# Designing a nanobody against an HPt domain-containing protein

The target is an HPt domain-containing protein from unclassified Candidatus Dadabacteria.

Target sequence: MPEKRYTKEVVYVDPDFMDLIPFFLESRHNDILNIRECIKRVDLKEAQRLGHGMKGAGGGYGFQEISRIGKGIEEAAKAGNTALIEEALGMLDEYLSVVEVVPGKSEMLD

Starting nanobody, numbered sequentially along the chain: QVQLVESGGGLVQAGGSLRLSCAASRRTDGVYYMAWFRQAPGKEREFVAKIWWGGSTTTYGDSVKGRFTISRDKGKNTVYLQMDSLKPEDTAVYYCAARGTVGLSTSPERYDYWGQGTQVTVSS

Folding the sequences together gives this model.
């Protein structure tokens, strides 16, 4: 079995944005499903578009690793390399399974 | 700190229904998810369902999807688990839990607050 690529990932976000994070993370999980369908249908143009969107959404929410994975998907789709797309989806799945998002160092939890 | 008290457990025939409640006795300001876990004798605690405390987003374990429904009444600081089409393998102590972090993980160690549990027994 491949070694886990991520063990513990914590992302701090502004407390005002915490309400958006569950939907944001679920949307990334849905991206995995949608991109796998794109590969199955050999619709790599749509896979490229979804990777591009993921890159932007990751950057916009401050999830540097999601943005990096999205860029990798976009580039692999552009190159027609489905093996690299699948690898990137595995990285995303693993990252999403371990990432924990907390409000900044706000006293909200006190 | 939040305190959680489950109720509504009991004995029910297979195919029947049961509704669990979990009341939070204090403010839930730092709570992002409320969830149900269950533990059968000799088994590890299993994720059942979670709900985003600020809204309606829900997630279910595969073994209960389509049969169980989690919901909440934020005005009463209460979360519910409606259990339909019950099977003997649903027999367990059901625990209410709350967590102050956000993530997709359903692992019990991600949850900060736990109730004492309520027994559900489903007879054949």
């Amino acid at each position: 079995m491949p070694e886990k690529r991520y063990t513990k990932e914590v992302v701090y976000v502004d407390p005002d944005f915490m309400d958006l994070i569950p939907f944001f993370l679920e949307s990334r999980h849905n991206d995995i499903l949608n991109i796998r369908e794109c590969i199955k249908r050999v619709d790599l143009k749509e896979a490229q578009r979804l990777g591009h969107g993921m890159k932007g959404a990751g950057g916009g929410y401050g999830f540097q690793e999601i943005s990096r994975i999205g860029k990798g998907i976009e580039e692999a789709a552009k190159a027609g390399n489905t093996a690299l797309i699948e690898e990137a989806l595995g990285m995303l799945d693993e990252y999403l399974s371990v990432v924990e998002v907390v409000p900044g160092k706000s006293e909200m939890l006190d | 700190q939040v305190q959680l008290v489950e109720s509504g457990g009991g004995l029910v025939q297979a195919g029947g229904s049961l509704r669990l409640s979990c009341a939070a006795s204090r403010r839930t300001d730092g709570v992002y998810y409320m969830a149900w876990f269950r533990q059968a004798p000799g088994k590890e605690r299993e994720f059942v369902a979670k709900i985003w405390w600020g809204g309606s987003t829900t997630t279910y374990g595969d073994s209960v999807k389509g049969r169980f429904t989690i919901s909440r009444d934020k005005g009463k600081n209460t979360v519910y688990l409606q259990m339909d089409s019950l099977k003997p393998e649903d027999t367990a102590v059901y625990y209410c839990a709350a967590r102050g972090t956000v993530g997709l993980s359903t692992s019990p160690e991600r949850y900060d607050y736990w109730g004492q549990g309520t027994q559900v027994t489903v007879s054949s």

All structures and effects described here come from a predictive model, and real binding may differ.

## CDR3 along the target's helices and strand

The starting design is the first template. In its CDR3, S105 only grazes target S97 and E100. Is predicted binding diminished in the S105K variant?

Result: Yes, diminished. The model finds no reliable pose, perhaps because lysine's long, charged side chain fits poorly here.

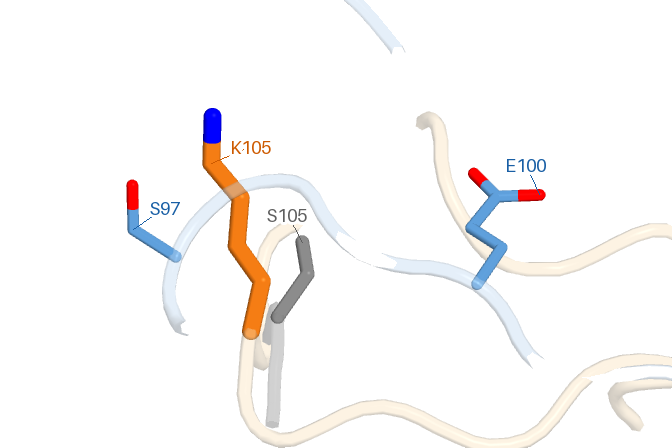
S105K near target S97 and E100, with the old side chain gray, the new one orange and target residues blue. Each close-up shows one of several predicted models, with close polar atoms joined by dashes; only those that persist from model to model count as bonds in the text.

Binder T101 hydrogen-bonds to target E100 and packs against target V102. Is the T101Y variant expected to hold the target more tightly?

Result: Seemingly not; its grip loosens and its placement becomes uncertain. Tyrosine keeps a hydroxyl, but probably holds it too far out to replace threonine's hydrogen bond.

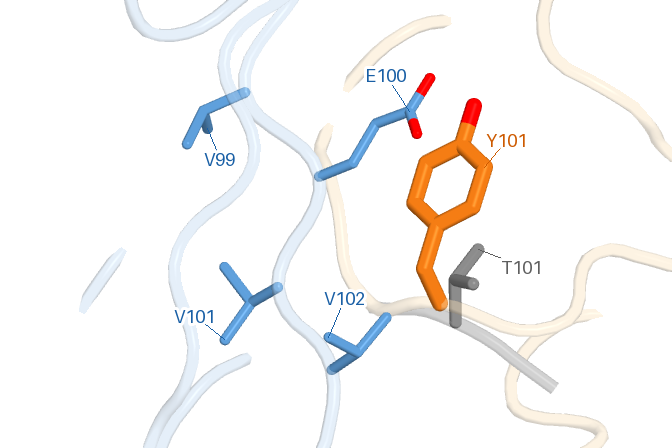
T101Y beside target V99, E100, V101 and V102.

Binder L104 rests against target L25, E26 and L96. If the L104R variant were made, would it be predicted to lose grip?

Result: No, its grip would tighten, and it becomes the template. R104 packs against target L25 and H29 and forms a salt bridge with E26, while binder R110 gains a hydrogen bond to the target's V98 backbone. Arginine likely suits this mixed surface by offering both a nonpolar stem and a positive tip.

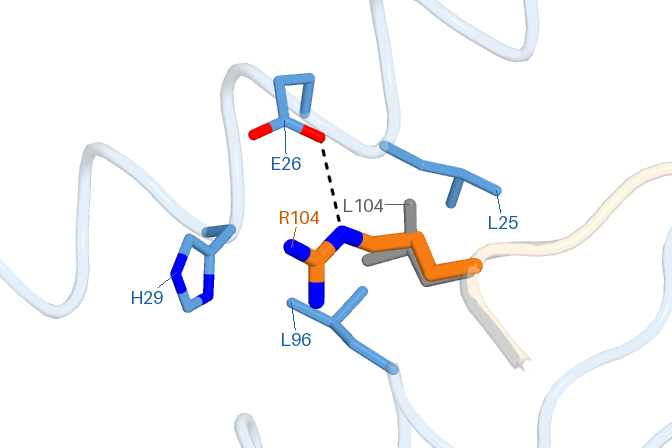
L104R among target L25, E26, H29 and L96.

Binder R104 now lies against target L25 and H29 and pairs with E26. If we swap in R104T, does the modelled hold change?

Result: Yes, it loses hold, and no dependable pose emerges. Threonine is short and neutral, so it presumably gives up both the packing and the salt bridge.

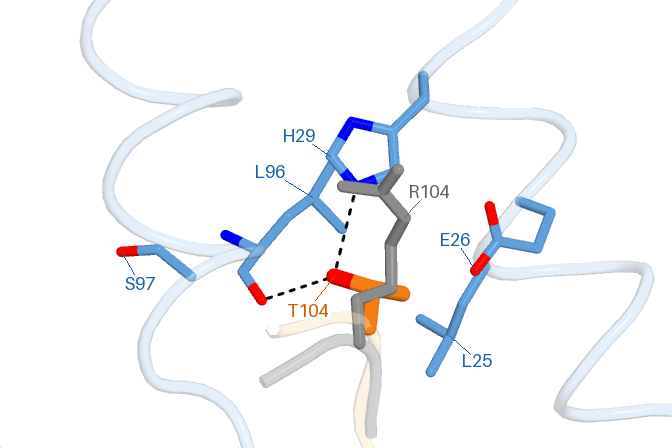
R104T with target L25, E26, H29, L96 and S97.

## CDR1 and the central stretch of CDR3

Y33, in the binder's CDR1, just brushes target P22. Would Y33R make a stronger or weaker predicted binder?

Result: Weaker, with no trustworthy pose. So light a contact does not explain the loss; the ring may help support the binder's own loops.

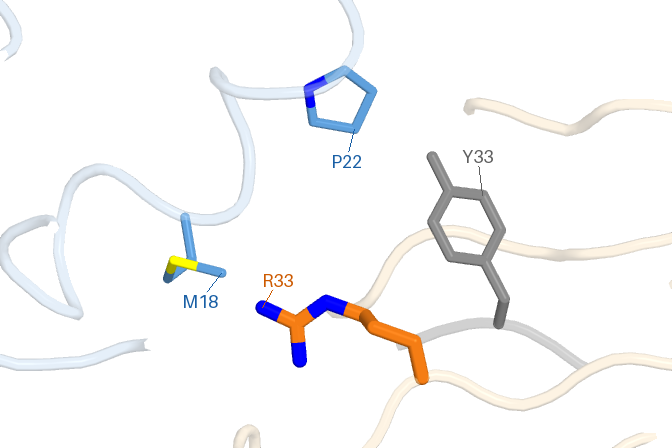
Y33R near target M18 and P22.

R99, at the start of the binder's CDR3, forms a salt bridge with target E100. Is computed binding diminished in the R99G variant?

Result: Yes, greatly diminished, and the model cannot settle on a complex. Glycine removes the charge and may also make the base of the loop too flexible.

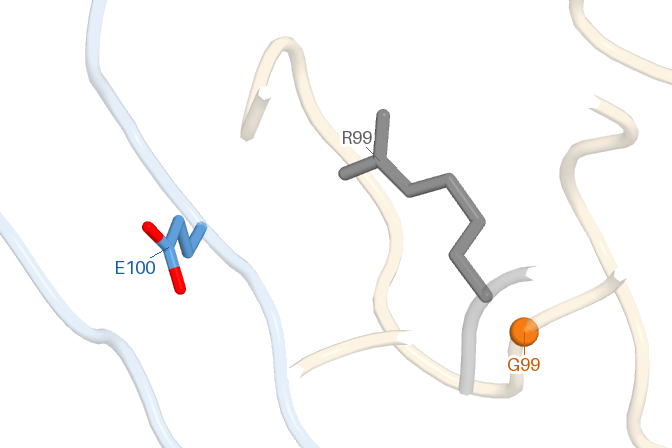
R99G opposite target E100.

Binder G103 makes only faint contact with target L25, V99 and E100. Does the G103E variant hold on more tightly in the model?

Result: Seemingly not; its grip loosens sharply, leaving no convincing pose. There may be no room for a side chain here, and an acid beside target E100 could add repulsion.

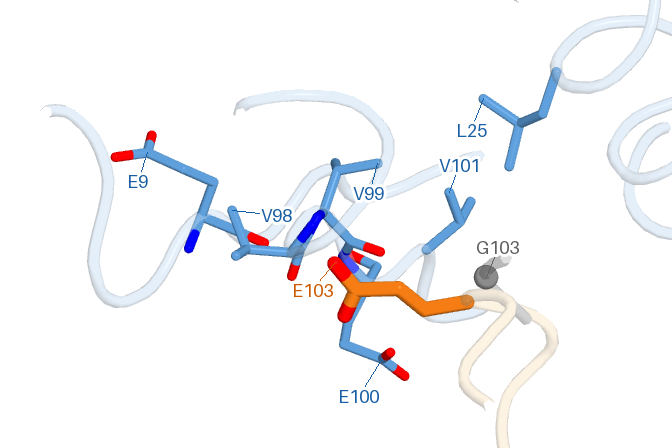
G103E laid onto the template's pose, with target L25, V98, V99, E100 and V101.

V31, in the binder's CDR1, has no consistent contact with the target. Would the V31L variant be expected to lose grip?

Result: No, its grip stays about the same, and the template is unchanged. Leucine makes no lasting contact either, so this position probably lies outside the working interface.

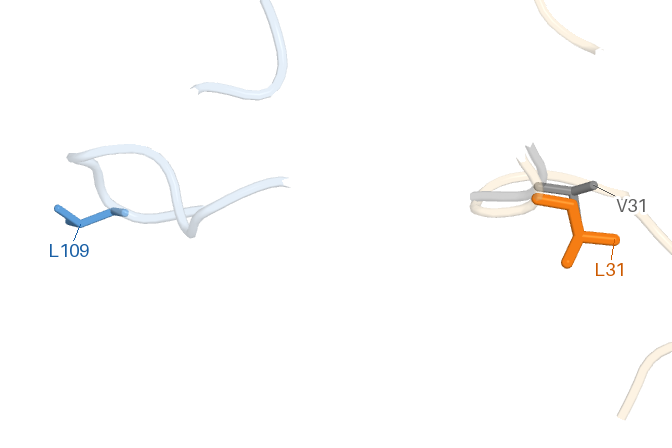
V31L with target L109.

Binder V102 packs against target M18, I21 and P22, and its backbone hydrogen-bonds to that of target V101. If we swap in V102P, is the predicted hold any different?

Result: Yes, it loses much of its hold and has no reliable pose. Proline lacks a backbone NH and restricts the chain's shape, either of which could disrupt the pairing with the target's strand.

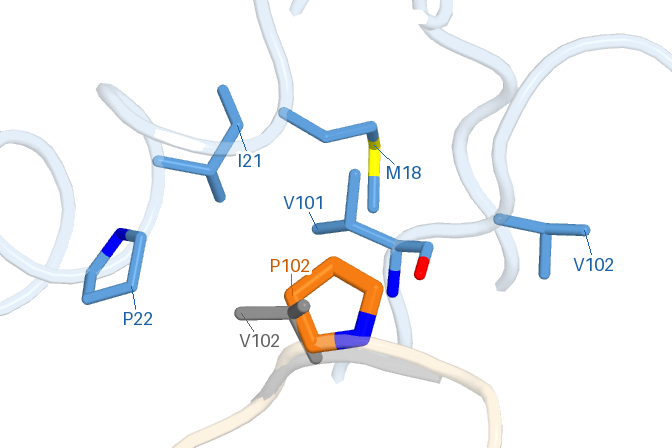
V102P laid onto the template's pose, with target M18, I21, P22, V101 and V102.

## Around the target helix bearing P22 and E26

T57, in the binder's CDR2, makes no sustained contact with the target. Would you call the T57L variant a stronger or weaker binder in the model?

Result: Stronger, and it becomes the template. L57 packs against target P22, F23 and E26, although binder R110 loses its hydrogen bond to target V98. The longer, nonpolar side chain seems to cover a helix surface that threonine left unused.

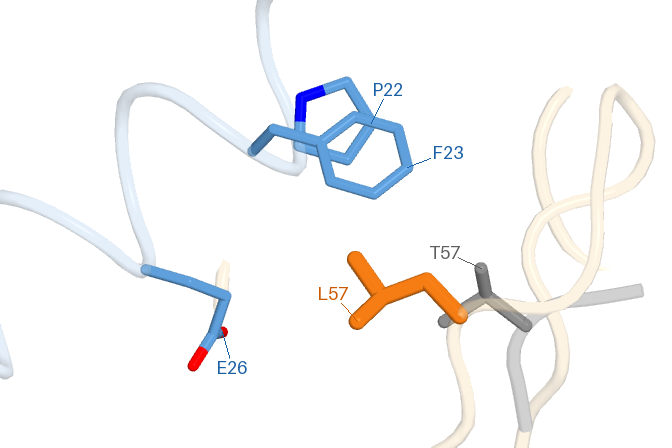
T57L facing target P22, F23 and E26.

Binder R104 still packs against target L25 and H29 and forms a salt bridge with E26. Is predicted binding diminished in the R104K variant?

Result: Yes, diminished. K104 only skims target H29, L96 and V99, and the salt bridge is gone. Binder L57 also loses contact with E26, though binder T101 gains packing against target V102. Positive charge alone appears insufficient; arginine's reach and broad, flat tip probably matter.

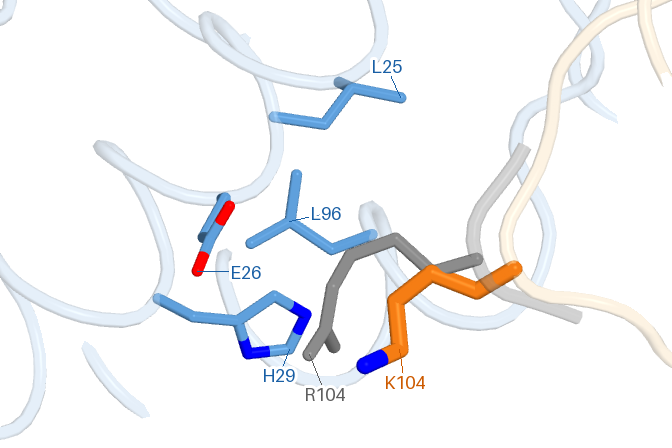
R104K among target L25, E26, H29 and L96.

In the template, CDR2's W52 packs against target D19, P22 and F23, while CDR3's S105 lightly touches target S97 and E100. Is the W52Y+S105Q variant expected to hold on more tightly?

Result: Seemingly yes, and both mutations enter the template. Y52 keeps those packing partners and adds a hydrogen bond to target D19. Q105 hydrogen-bonds to the backbone of target S97, V98 and V99. Around target E100, binder T101 gains packing, R110 loses packing and R99 loses its salt bridge. The new hydrogen bonds plausibly outweigh these losses, but neither mutation can be credited alone.

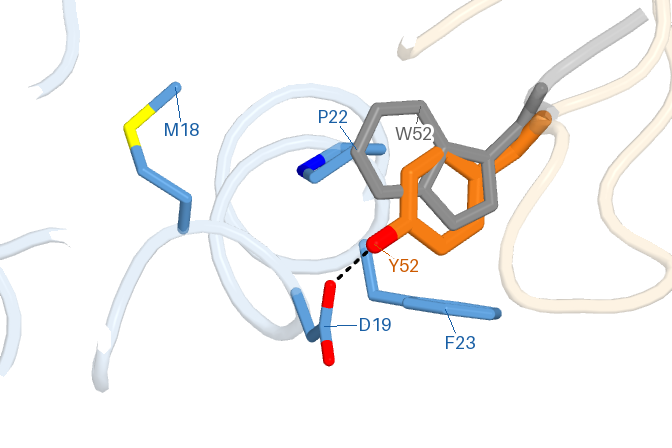
W52Y beside target M18, D19, P22 and F23.

Binder Y52 hydrogen-bonds to target D19 and packs against D19, P22 and F23. Would the Y52K variant be predicted to lose grip?

Result: Yes, its grip would loosen greatly, with no credible pose. Lysine could in principle pair with D19, but it lacks the aromatic face that both tryptophan and tyrosine lay against the helix.

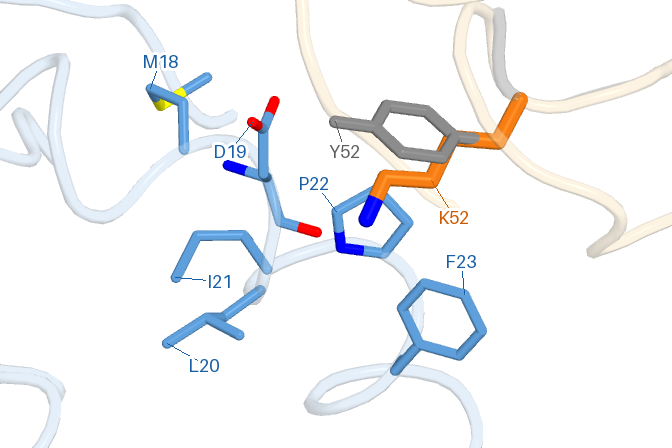
Y52K laid onto the template's pose, with target M18, D19, L20, I21, P22 and F23.

In this template, binder R104 packs against target L25, E26 and H29 and keeps its salt bridge with E26. If we swap in R104K here, does the computed hold change?

Result: Yes, it loses hold, this time severely, and the pose becomes uncertain. The contacts do not explain why the cost is larger, but lysine again seems a poor substitute for arginine.

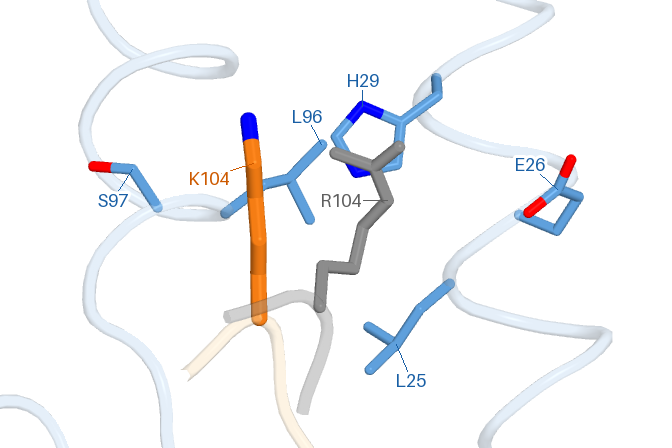
R104K with target L25, E26, H29, L96 and S97.

## CDR3 beside target S97 to E100

Binder G103 lies in glancing contact with target L25 and V99. Would G103I give a stronger or weaker predicted binder?

Result: Much weaker, with no dependable placement. A nonpolar residue fares as badly as glutamate did, which points to limited space or to a backbone shape that needs glycine.

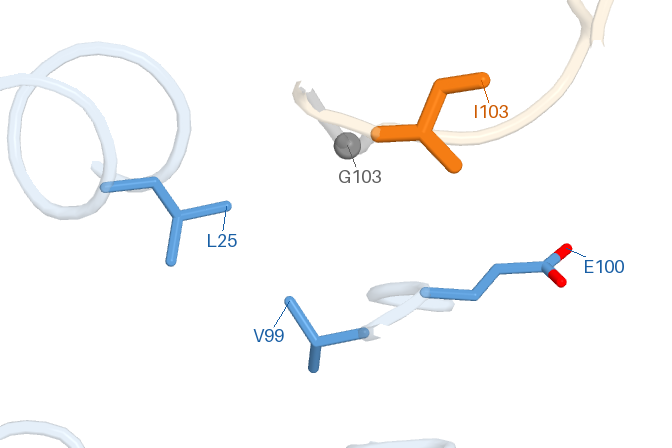
G103I near target L25, V99 and E100.

Binder Q105 hydrogen-bonds to the backbone of target S97, V98 and V99. Is modelled binding diminished in the Q105L variant?

Result: Yes, heavily diminished, and no reliable complex is found. Leucine's side chain cannot make these bonds. Together with the lysine variant, this suggests that the site prefers a neutral, polar group.

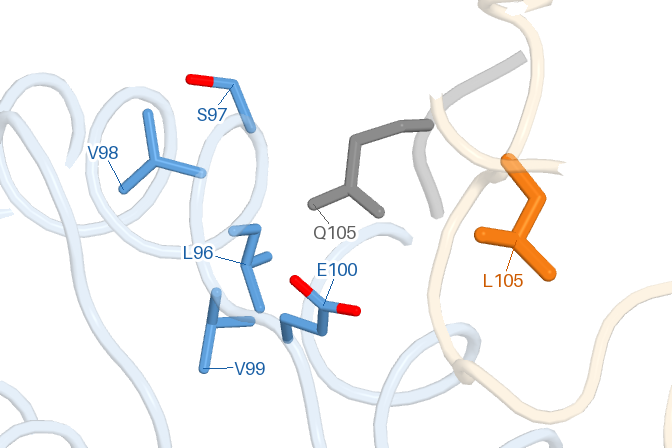
Q105L laid onto the template's pose, with target L96, S97, V98, V99 and E100.

R110, late in the binder's CDR3, forms a salt bridge with target E100. Is the R110Y variant expected to hold on more tightly?

Result: Seemingly yes, and it becomes the template. Y110 packs against target E100, and binder R99 regains its salt bridge to that residue. Binder T101 shifts its packing from target E100 to target V102, while Y52 loses contact with target F23. One arginine and a neighboring ring may suit this glutamate better than two competing arginines.

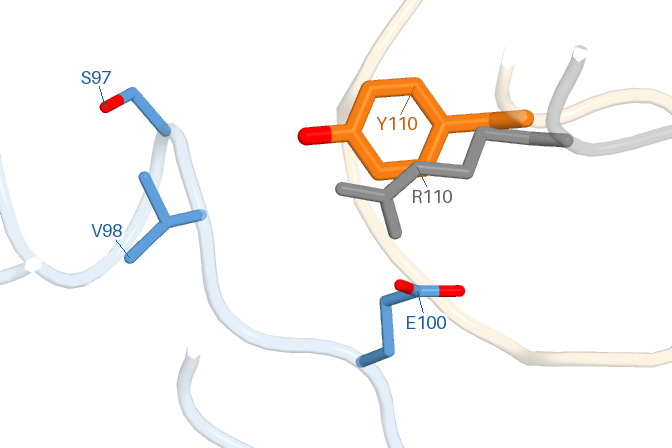
R110Y beside target S97, V98 and E100.

Binder G103 still sits lightly against target L25 and V99. Would the G103D variant be predicted to lose grip?

Result: Yes, its grip would loosen drastically, leaving no trustworthy pose. Even this shorter side chain is not tolerated, consistent with a need for glycine's small size or backbone freedom.

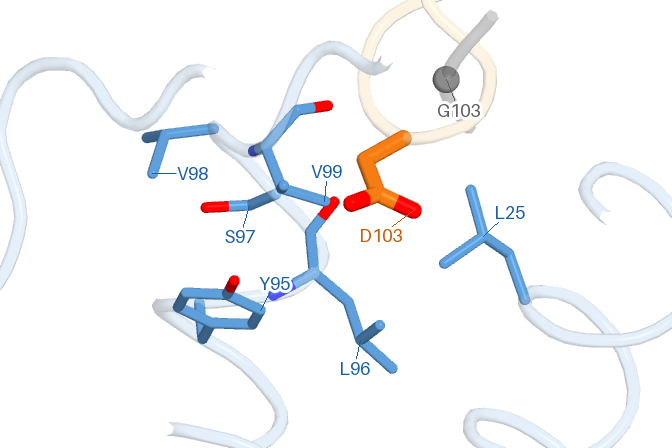
G103D laid onto the template's pose, with target L25, Y95, L96, S97, V98 and V99.

## The whole interface

The best design carries W52Y+T57L+L104R+S105Q+R110Y. It is predicted to bind far better than the starting nanobody, and the model places it on the target with confidence.

Its sequence: QVQLVESGGGLVQAGGSLRLSCAASRRTDGVYYMAWFRQAPGKEREFVAKIYWGGSLTTYGDSVKGRFTISRDKGKNTVYLQMDSLKPEDTAVYYCAARGTVGRQTSPEYYDYWGQGTQVTVSS

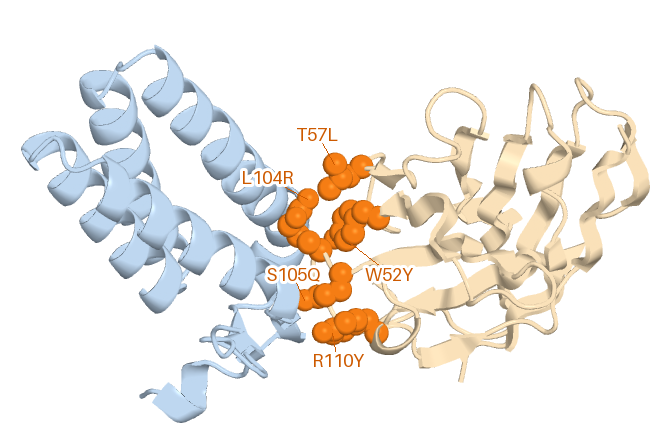
The final complex, with the target pale blue, the binder pale orange and side chains that differ from the start as orange spheres.

Along the target helix running from M18 to H29, the predictions favor broad packing combined with well-placed polar groups. Binder position 52 takes an aromatic ring against target P22, with tyrosine also bonding to D19, and leucine at binder 57 covers target P22, F23 and E26. Binder 104 calls for arginine, which packs along the helix, pairs with target E26 and, in the final design, hydrogen-bonds to H29. Binder Y32, never mutated, rests on target M18 and P103.

Along the target's strand and the residues leading into it, the predictions favor a closely fitted CDR3. Binder V102 packs against target M18, I21 and P22 while pairing with the backbone of target V101, and binder 103 stays glycine. Glutamine at binder 105 bonds to the backbone of target S97 to V99. Target E100 receives a salt bridge from binder R99, a hydrogen bond from T101 and packing from Y110.

The predictions argue against glycine at binder position 99, a bulky ring at 101, proline at 102, added side chains at 103 and leucine at 105. They also discourage adding positive charge merely because the target surface is acidic: arginine at 33 and lysine at 52, 104 or 105 all weaken modelled binding. Light contact is no guarantee that a position is free to change, as binder Y33 and G103 show.